A nanobody against an HMA domain-containing protein

A tyrosine on a beta strand was the only aromatic residue at the site on our target, an HMA domain-containing protein. Around it lay a glutamine, a threonine, several small hydrophobic side chains and a scattering of glutamates. Every structure and every change in binding described here was computed, and none was checked by experiment.

The target sequence: MKNIILILMVSFLGLSMNAQEVKKNKNAQYTIEVNGNCKQCQKRIQKAALSVSGVKQASWSIETHRLKFILNEEKNTVVNVEKAIAKVGHDTEAVKANINDYDNLHTCCKYER

The starting nanobody: QVQLQESGGGLVQPGGSLRLSCAASGFTFSIAYMYWVRQAPGEGREWVSVITARSGSTYYADSVKGRFTIARDNVKNTLYLLMDSLKSDDTAVYYCAALAPAPGSPEYYYHWGQGTQVTVSS

Backbone model:
């Protein structure tokens, strides 16, 4: 009887400690580098980021080349946001645009890569 | 000061296996999203795999699904990539990256390692 009670108490405490799951952030904030050089780039990058399910806000700075965005981590990952931006010709910090997508940019939008 | 140091690269024959390690310090490892990204000669960076914060979900590029396994050890602050059935197309420098908050900020930023060379010789 005493040993059963002790085992159950230890198991219950262990379950409580192990039951604490990683909580996904519905409003996770990110700042990543995205290549580009102009106002048309800004519109394209922001549109591509916002097209990804779970992205709530996206703002890319021409001056800093940084994209700030808010992502619901329950719906998507940062890598999928980066893939969407790369697909429209803009290199991101972790995902580089393929050469065909980069080459499809207007001449004025071709950043150095 | 954030530090990421990759190791375990080398020369291997097609069909072979390697295990990459990334030792991390200078940030709270358990809350970071941890990545493997590779760069082949003359190519841009290619995302390979991510493991979310703590012991979260794993995701893989289509080119490596079923062959590569990402894992993390939050006690040792170490990220792993287990690579099986290696092909010549897997030849690249493999970078460890951490997406983690800057000190005093809730915003996540990338932090990059120096890379480790993997060569699959056909």
């Amino acid at each position: 009887m005493k040993n059963i009670i002790l085992i159950l108490m230890v198991s219950f405490l262990g379950l409580s400690m192990n039951a604490q799951e990683v909580k996904k952030n519905k409003n996770a904030q990110y700042t990543i580098e995205v290549n580009g050089n102009c106002k048309q780039c800004q519109k394209r990058i922001q549109k591509a980021a916002l097209s990804v399910s779970g992205v709530k806000q996206a703002s890319w700075s021409i001056e800093t080349h940084r994209l700030k965005f808010i992502l619901n981590e329950e719906k998507n990952t940062v890598v999928n946001v980066e893939k969407a931006i790369a697909k429209v010709g803009h290199d991101t910090e972790a995902v580089k645009a393929n050469i065909n997508d980069y080459d499809n940019l207007h001449t004025c939008c071709k950043y150095e890569r | 000061q954030v530090q990421l140091q990759e190791s375990g690269g080398g020369l291997v024959q097609p069909g072979g296996s390697l295990r990459l390690s990334c030792a991390a310090s200078g940030f709270t490892f358990s809350i970071a999203y941890m990545y493997w990204v590779r760069q082949a000669p003359g190519e841009g960076r290619e995302w390979v795999s991510v493991i979310t914060a703590r012991s979260g979900s794993t995701y893989y590029a289509d080119s490596v699904k079923g062959r590569f396994t990402i894992a993390r050890d939050n006690v040792k602050n170490t990220l792993y990539l287990l690579m099986d059935s290696l092909k010549s197309d897997d030849t690249a420098v493999y970078y460890c990256a951490a997406l983690a908050p800057a000190p005093g900020s809730p915003e996540y930023y990338y932090h990059w390692g120096q890379g480790t060379q993997v060569t699959v010789s056909s």

Numbering ran sequentially along each chain, without an antibody scheme. That tyrosine, target Tyr30, met Leu99 and Tyr108 of the binder's CDR3 loop, and the backbone of Tyr108 paired with target Gln29 and Thr31. Binder Trp47, in the framework, covered target Val79, Lys83 and Val95. Each mutant of the binder was compared with its parent, the best design up to that point.

Y33L/A53V scored about level with the parent and was not kept. In CDR1, Tyr33 had hydrogen-bonded to target Glu73, whereas leucine leaned against target Val78. In CDR2, the new valine only grazed target Val22. A hydrophobic contact may have made up for the lost polar one.

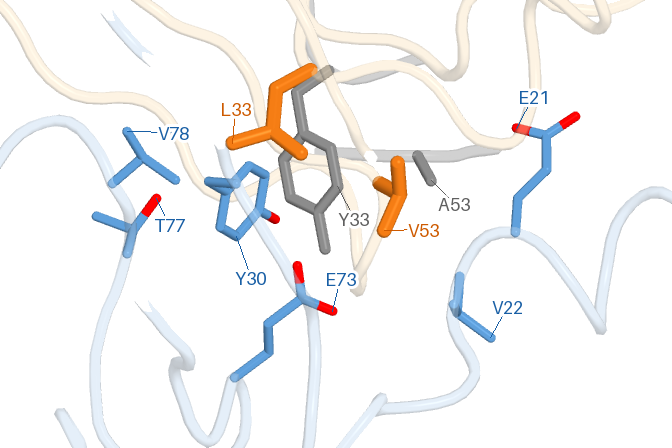
Y33L/A53V near target Val22, Glu73 and Val78, with old side chains in gray, new ones in orange and target residues in blue. Only one of the repeated predictions is pictured each time, with dashes for its possible hydrogen bonds; a bond that most other predictions lack is treated as absent in the text.

L99I/Y110N was predicted to diminish binding sharply. Binder Leu99 had rested against target Tyr30 and Val78, while Tyr110, also in CDR3, had contacted target Ile32, Glu93 and Ala94 and hydrogen-bonded to Glu82. The mutant could not be placed reliably. Asparagine probably covered too little of that surface, although isoleucine's different branching may also have mattered.

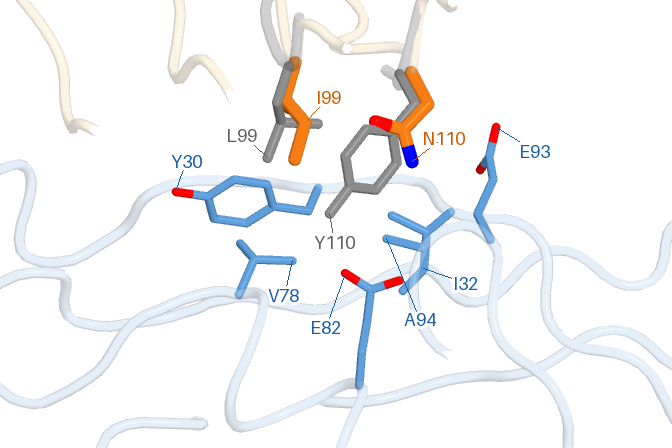
L99I/Y110N overlaid on the parent's pose, with target Tyr30, Ile32, Val78 and Glu82.

With A102V/P103A, predicted binding was essentially unchanged. Neither CDR3 position made a lasting contact with the target before or after. The pose moved, but the parent stayed.

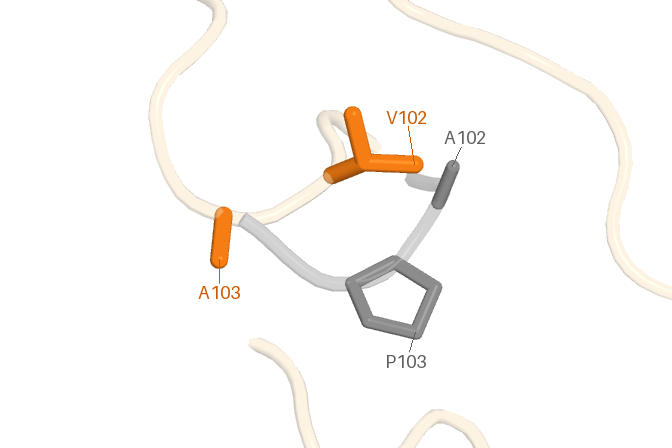
A102V/P103A, with no target residue near enough to draw.

R54M was expected to leave affinity about where it was, and was set aside. Arginine and methionine at this CDR2 position both lay against target Val22, suggesting that the contact used the side chain's nonpolar length and had little need of its charge.

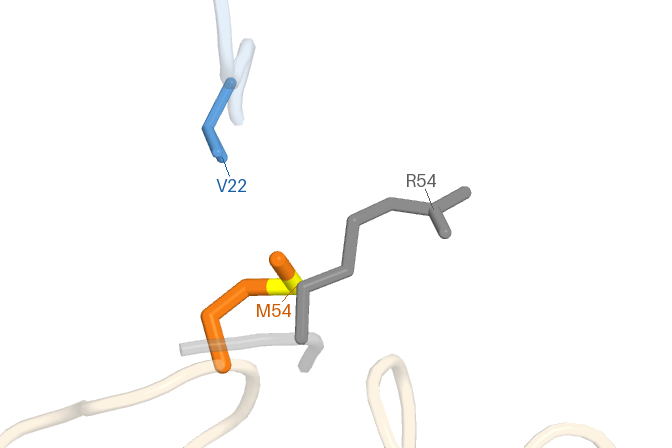
R54M beside target Val22.

Y110M scored below the parent. Methionine still reached target Glu93, but lost the contacts with Ile32, Glu82 and Ala94, including the hydrogen bond. A slender, flexible chain seemed a poor replacement for a broad ring.

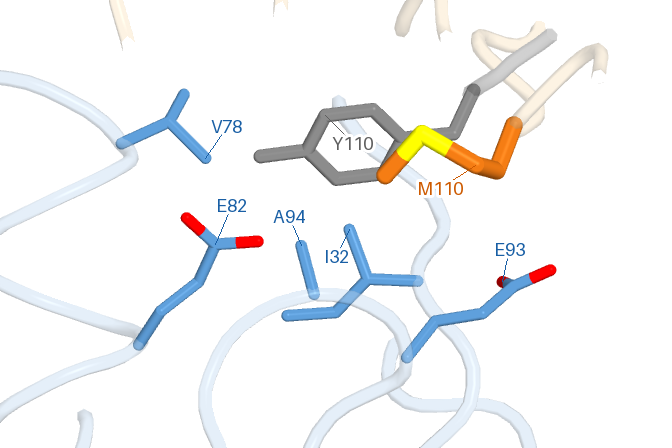
Y110M among target Ile32, Glu82, Glu93 and Ala94.

Y109F/Y110R was computed to be unfavorable. In the parent, binder Tyr109 had lain against target Thr31, but the mutant's placement was too uncertain to read contacts from. Arginine might have looked a natural partner for target Glu82 and Glu93, yet any attraction apparently fell short of repaying the loss of the ring at 110 and the hydroxyl at 109.

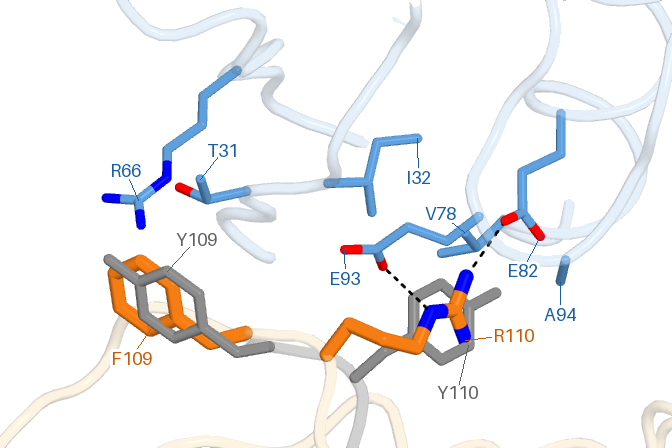
Y109F/Y110R with target Thr31, Ile32, Glu82 and Glu93.

For Y109D, predicted binding was much weaker, and no dependable pose emerged. Aspartate replaced the ring that had covered target Thr31 with a short, charged group. Such a group is costly to strip of water, which may explain the size of the drop.

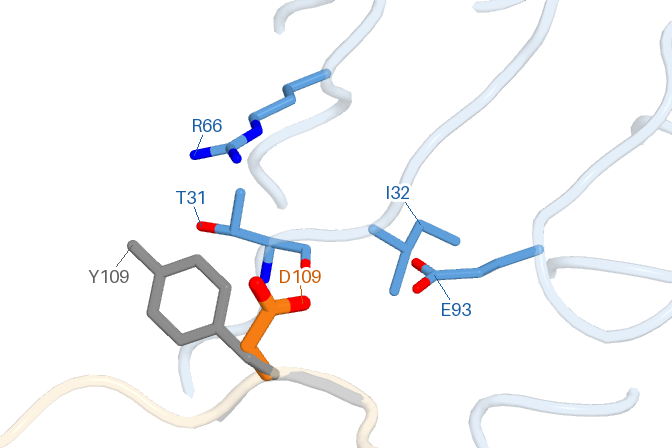
Y109D overlaid on the parent's pose, near target Thr31 and Arg66.

L99E/E107S was expected to reduce affinity greatly. Binder Glu107 had formed a hydrogen bond to target Thr31 and a salt bridge to Lys68, and the mutant had no trustworthy pose to compare. A carboxylate facing target Tyr30 and Val78, where leucine had been, was a plausible cause, though this pair could not separate the substitutions.

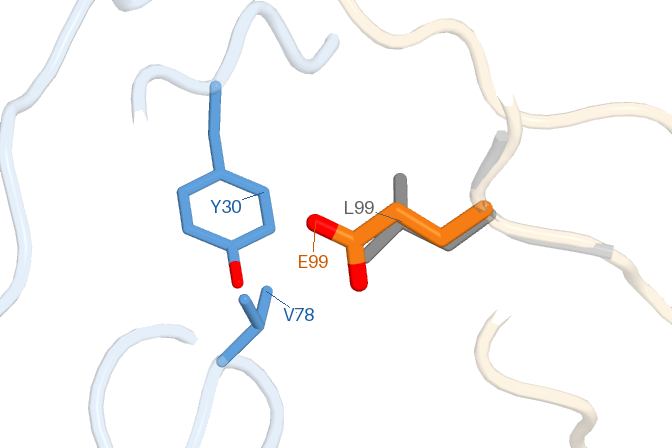
L99E overlaid on the parent's pose, beside target Tyr30 and Val78.

Y33A/L99S scored far below the parent. It removed the side chain that bonded to target Glu73 as well as the leucine against Tyr30 and Val78, and its binding mode was unresolved. Every replacement of binder Leu99 had now accompanied a large predicted loss, although always alongside another substitution.

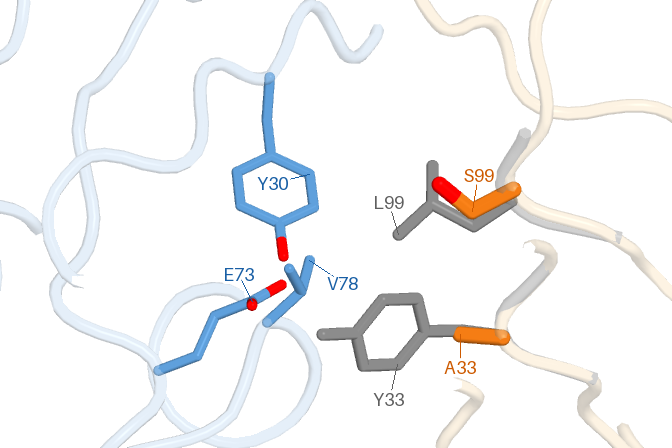
Y33A/L99S overlaid on the parent's pose, with target Tyr30, Glu73 and Val78.

E107L was computed to be roughly neutral. Leucine gave up the bonds to target Thr31 and Lys68 and settled against Gln29 instead. Either the salt bridge was worth little or the new packing offset its loss. The starting design remained the parent.

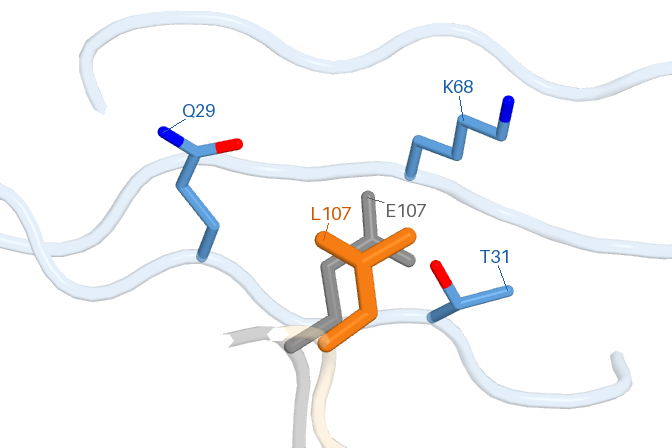
E107L with target Gln29, Thr31 and Lys68.

R54M/E107S was predicted to boost binding substantially, and became the new parent. Binder Met54 kept the contact with target Val22. Binder Ser107 tucked against target Gln29, hydrogen-bonded to Thr31 as glutamate had, and added bonds to the backbone of Gln29 and Thr31. A short side chain holds its hydroxyl close to the main chain, a useful geometry beside a paired strand. Since R54M alone had been neutral, serine probably drove the gain, perhaps with help from methionine.

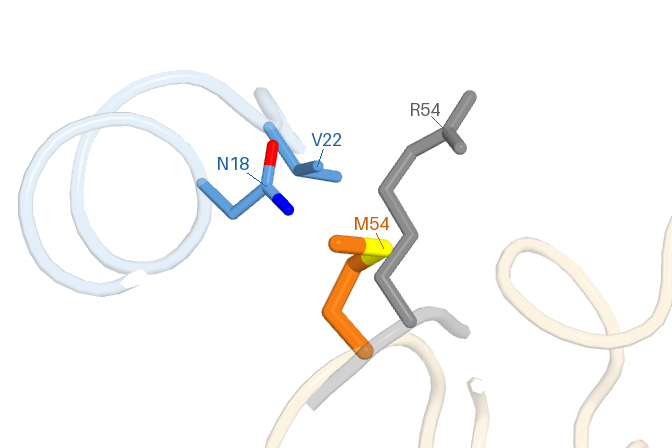
R54M near target Asn18 and Val22.

S107I scored about the same as this parent, so serine stayed. Isoleucine lost serine's hydrogen bonds but pressed against target Gln29 and Tyr30. Those bonds therefore seemed replaceable by suitable packing.

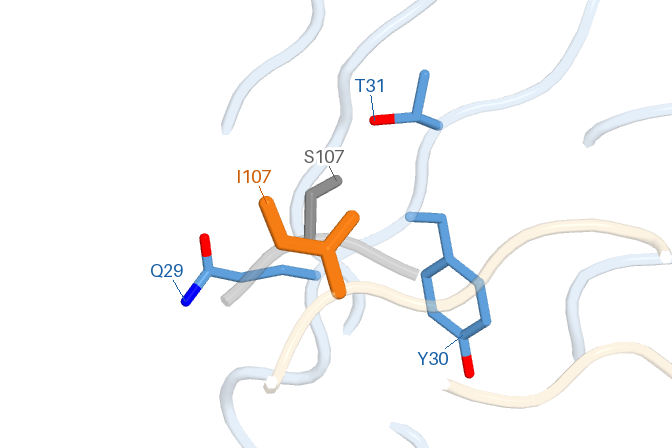
S107I against target Gln29, Tyr30 and Thr31.

Predicted binding was far weaker for Y59N/S107L. In CDR2, Tyr59 had rested on target Thr77, whereas asparagine only brushed Asn80 and Lys83. Binder Leu107 touched target Gln29 without serine's hydrogen bonds, and binder Tyr33 lost its packing against target Glu73. Either substitution could have contributed.

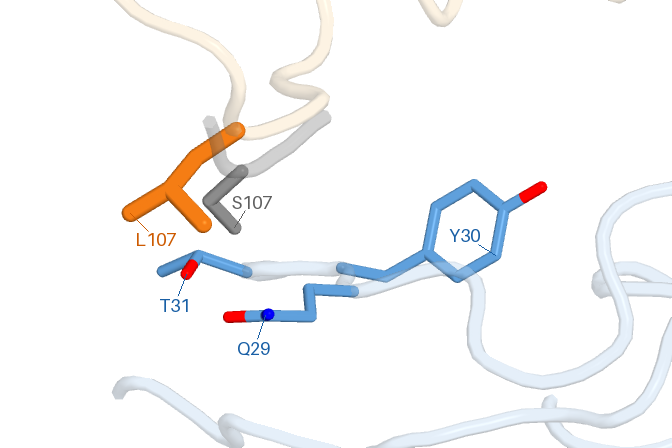
S107L alongside target Gln29, Tyr30 and Thr31.

S107G/Y109R was expected to reduce affinity. Glycine scarcely met target Gln29, and arginine made only glancing contact with Thr31, so the loop's hold on the strand appeared to loosen at both positions. Binder Tyr33 also lost its hydrogen bond and packing with target Glu73.

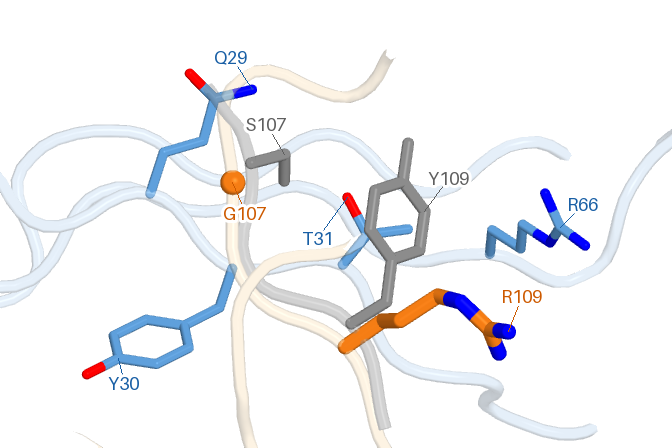
S107G/Y109R with target Gln29, Tyr30, Thr31 and Arg66.

Y109N was predicted to diminish binding. Asparagine hardly reached target Thr31, binder Ser107 lost its bond to the backbone of target Gln29, and binder Tyr33 no longer pressed on target Glu73. The ring may have helped position its neighbors as well as making its own contact.

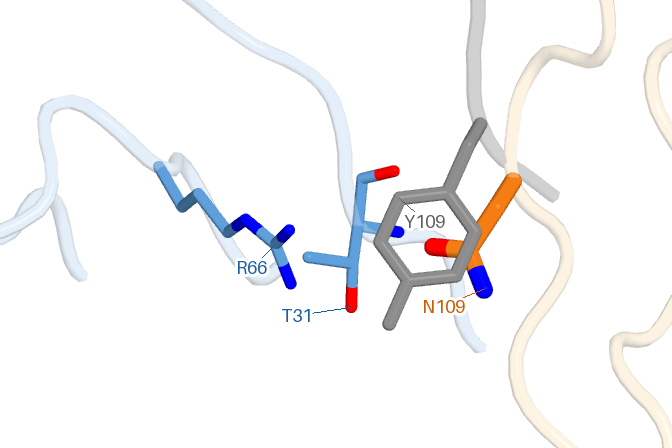
Y109N near target Thr31 and Arg66.

Y109L scored below the parent. Leucine preserved the contact with target Thr31, yet the bond from binder Ser107 to the backbone of target Gln29 disappeared again. Hydrophobicity alone seemed insufficient here, and tyrosine's flat shape may have been what the loop needed.

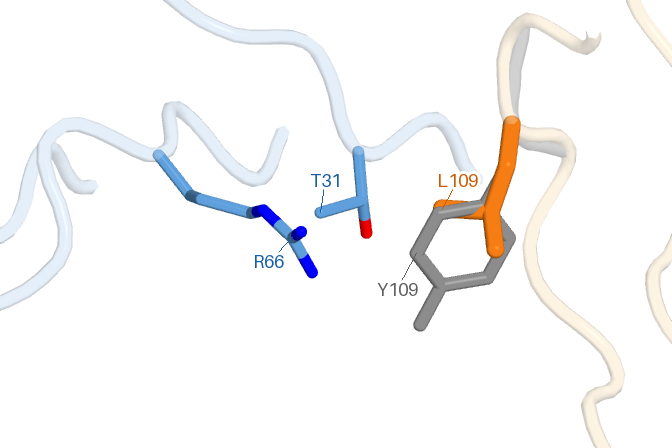
Y109L beside target Thr31 and Arg66.

S30G/Y110F was expected to enhance affinity, and both substitutions were carried forward. Binder position 30 had no persistent target contact in either form. Phenylalanine kept the ring against target Ile32, Glu93 and Ala94 while giving up the hydrogen bond to Glu82, which now accepted one from binder Tyr35. Binder Tyr33 moved its packing from target Glu73 to Val78. The hydroxyl at 110 thus looked dispensable, though the gain could not be assigned to either substitution alone.

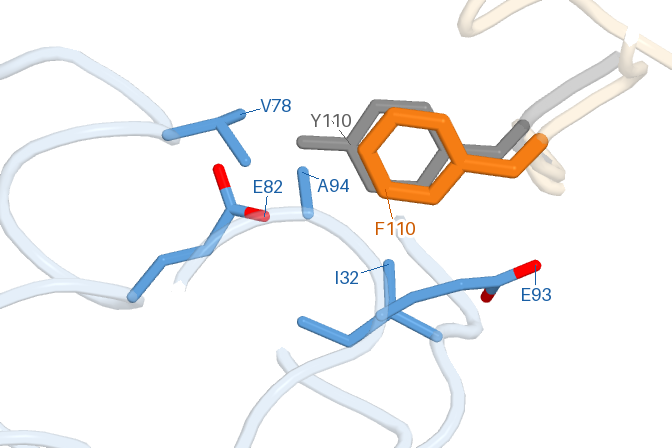
Y110F among target Ile32, Glu82, Glu93 and Ala94.

Y109T/F110I was computed to be strongly unfavorable. The rings that had met target Thr31, Ile32, Glu93 and Ala94 gave way to smaller, beta-branched side chains, and no convincing complex was found. They probably could not span the same surface.

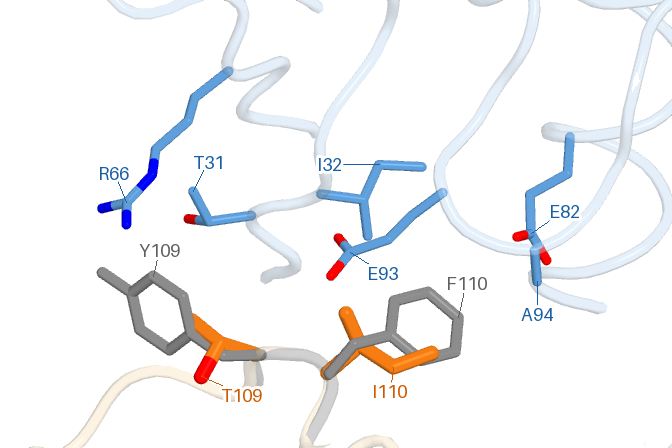
Y109T/F110I overlaid on the parent's pose, with target Thr31, Ile32, Glu93 and Ala94.

F29A scored above the parent and replaced it. Neither phenylalanine nor alanine at this CDR1 position held a stable target contact, so local contacts did not explain the gain. The pose shifted, however: binder Tyr33 gained packing against target Tyr30 and a hydrogen bond to the backbone of Val78, and binder Tyr35 met target Val79. Removing the bulky ring may have let CDR1 settle differently.

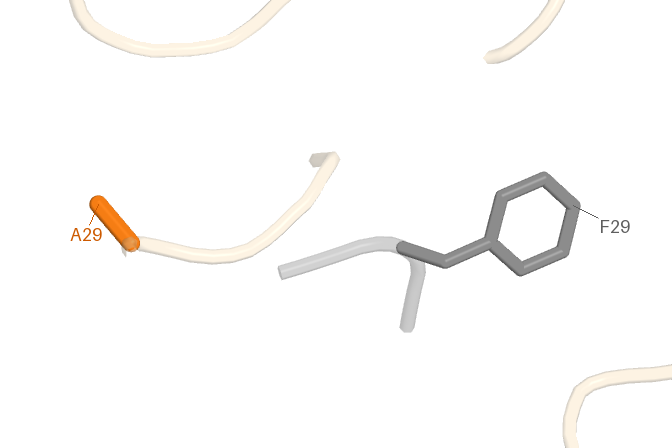
F29A, with the old binder overlaid on the new pose and no target residue near enough to draw.

The best design overall carried F29A/S30G/R54M/E107S/Y110F. Its predicted binding was much stronger than that of the starting nanobody, and its interface was modelled with confidence.

Its sequence: QVQLQESGGGLVQPGGSLRLSCAASGFTAGIAYMYWVRQAPGEGREWVSVITAMSGSTYYADSVKGRFTIARDNVKNTLYLLMDSLKSDDTAVYYCAALAPAPGSPSYYFHWGQGTQVTVSS

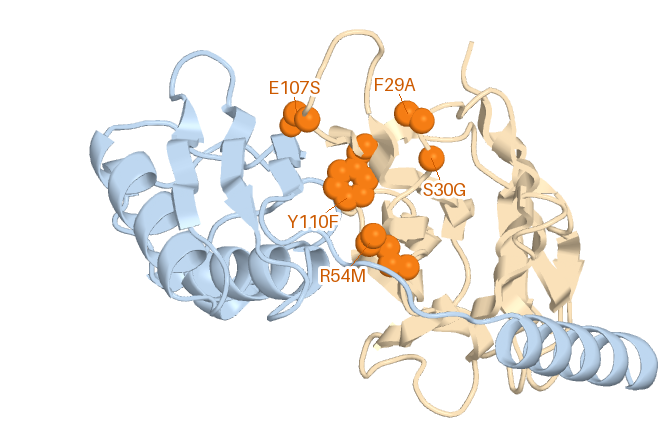
The final complex, with the target in pale blue, the binder in pale orange and side chains that differ from the start as orange spheres.

So what did this target want? The predictions favored a CDR3 whose backbone paired with target Gln29 and Thr31 through binder Tyr108. At binder position 107, serine suited that strand, and isoleucine did about as well. Position 109 favored tyrosine over aspartate, asparagine or leucine. Position 110 favored an aromatic ring against target Ile32, Glu93 and Ala94, with no apparent need for a hydroxyl, and leucine was the safest choice at 99, facing target Tyr30 and Val78.

Around that core, binder Tyr33 and Tyr35 combined packing with hydrogen bonds to target Glu73 and Glu82, while binder Trp47 and Tyr59 covered target Val79 and Thr77, respectively. A long side chain at binder position 54 met target Val22, and alanine was preferred to phenylalanine at binder position 29, outside the contact surface. The predictions argued against trading the rings at 109 and 110 for charged, small polar or aliphatic side chains and, on the evidence of double mutants only, against disturbing binder Leu99.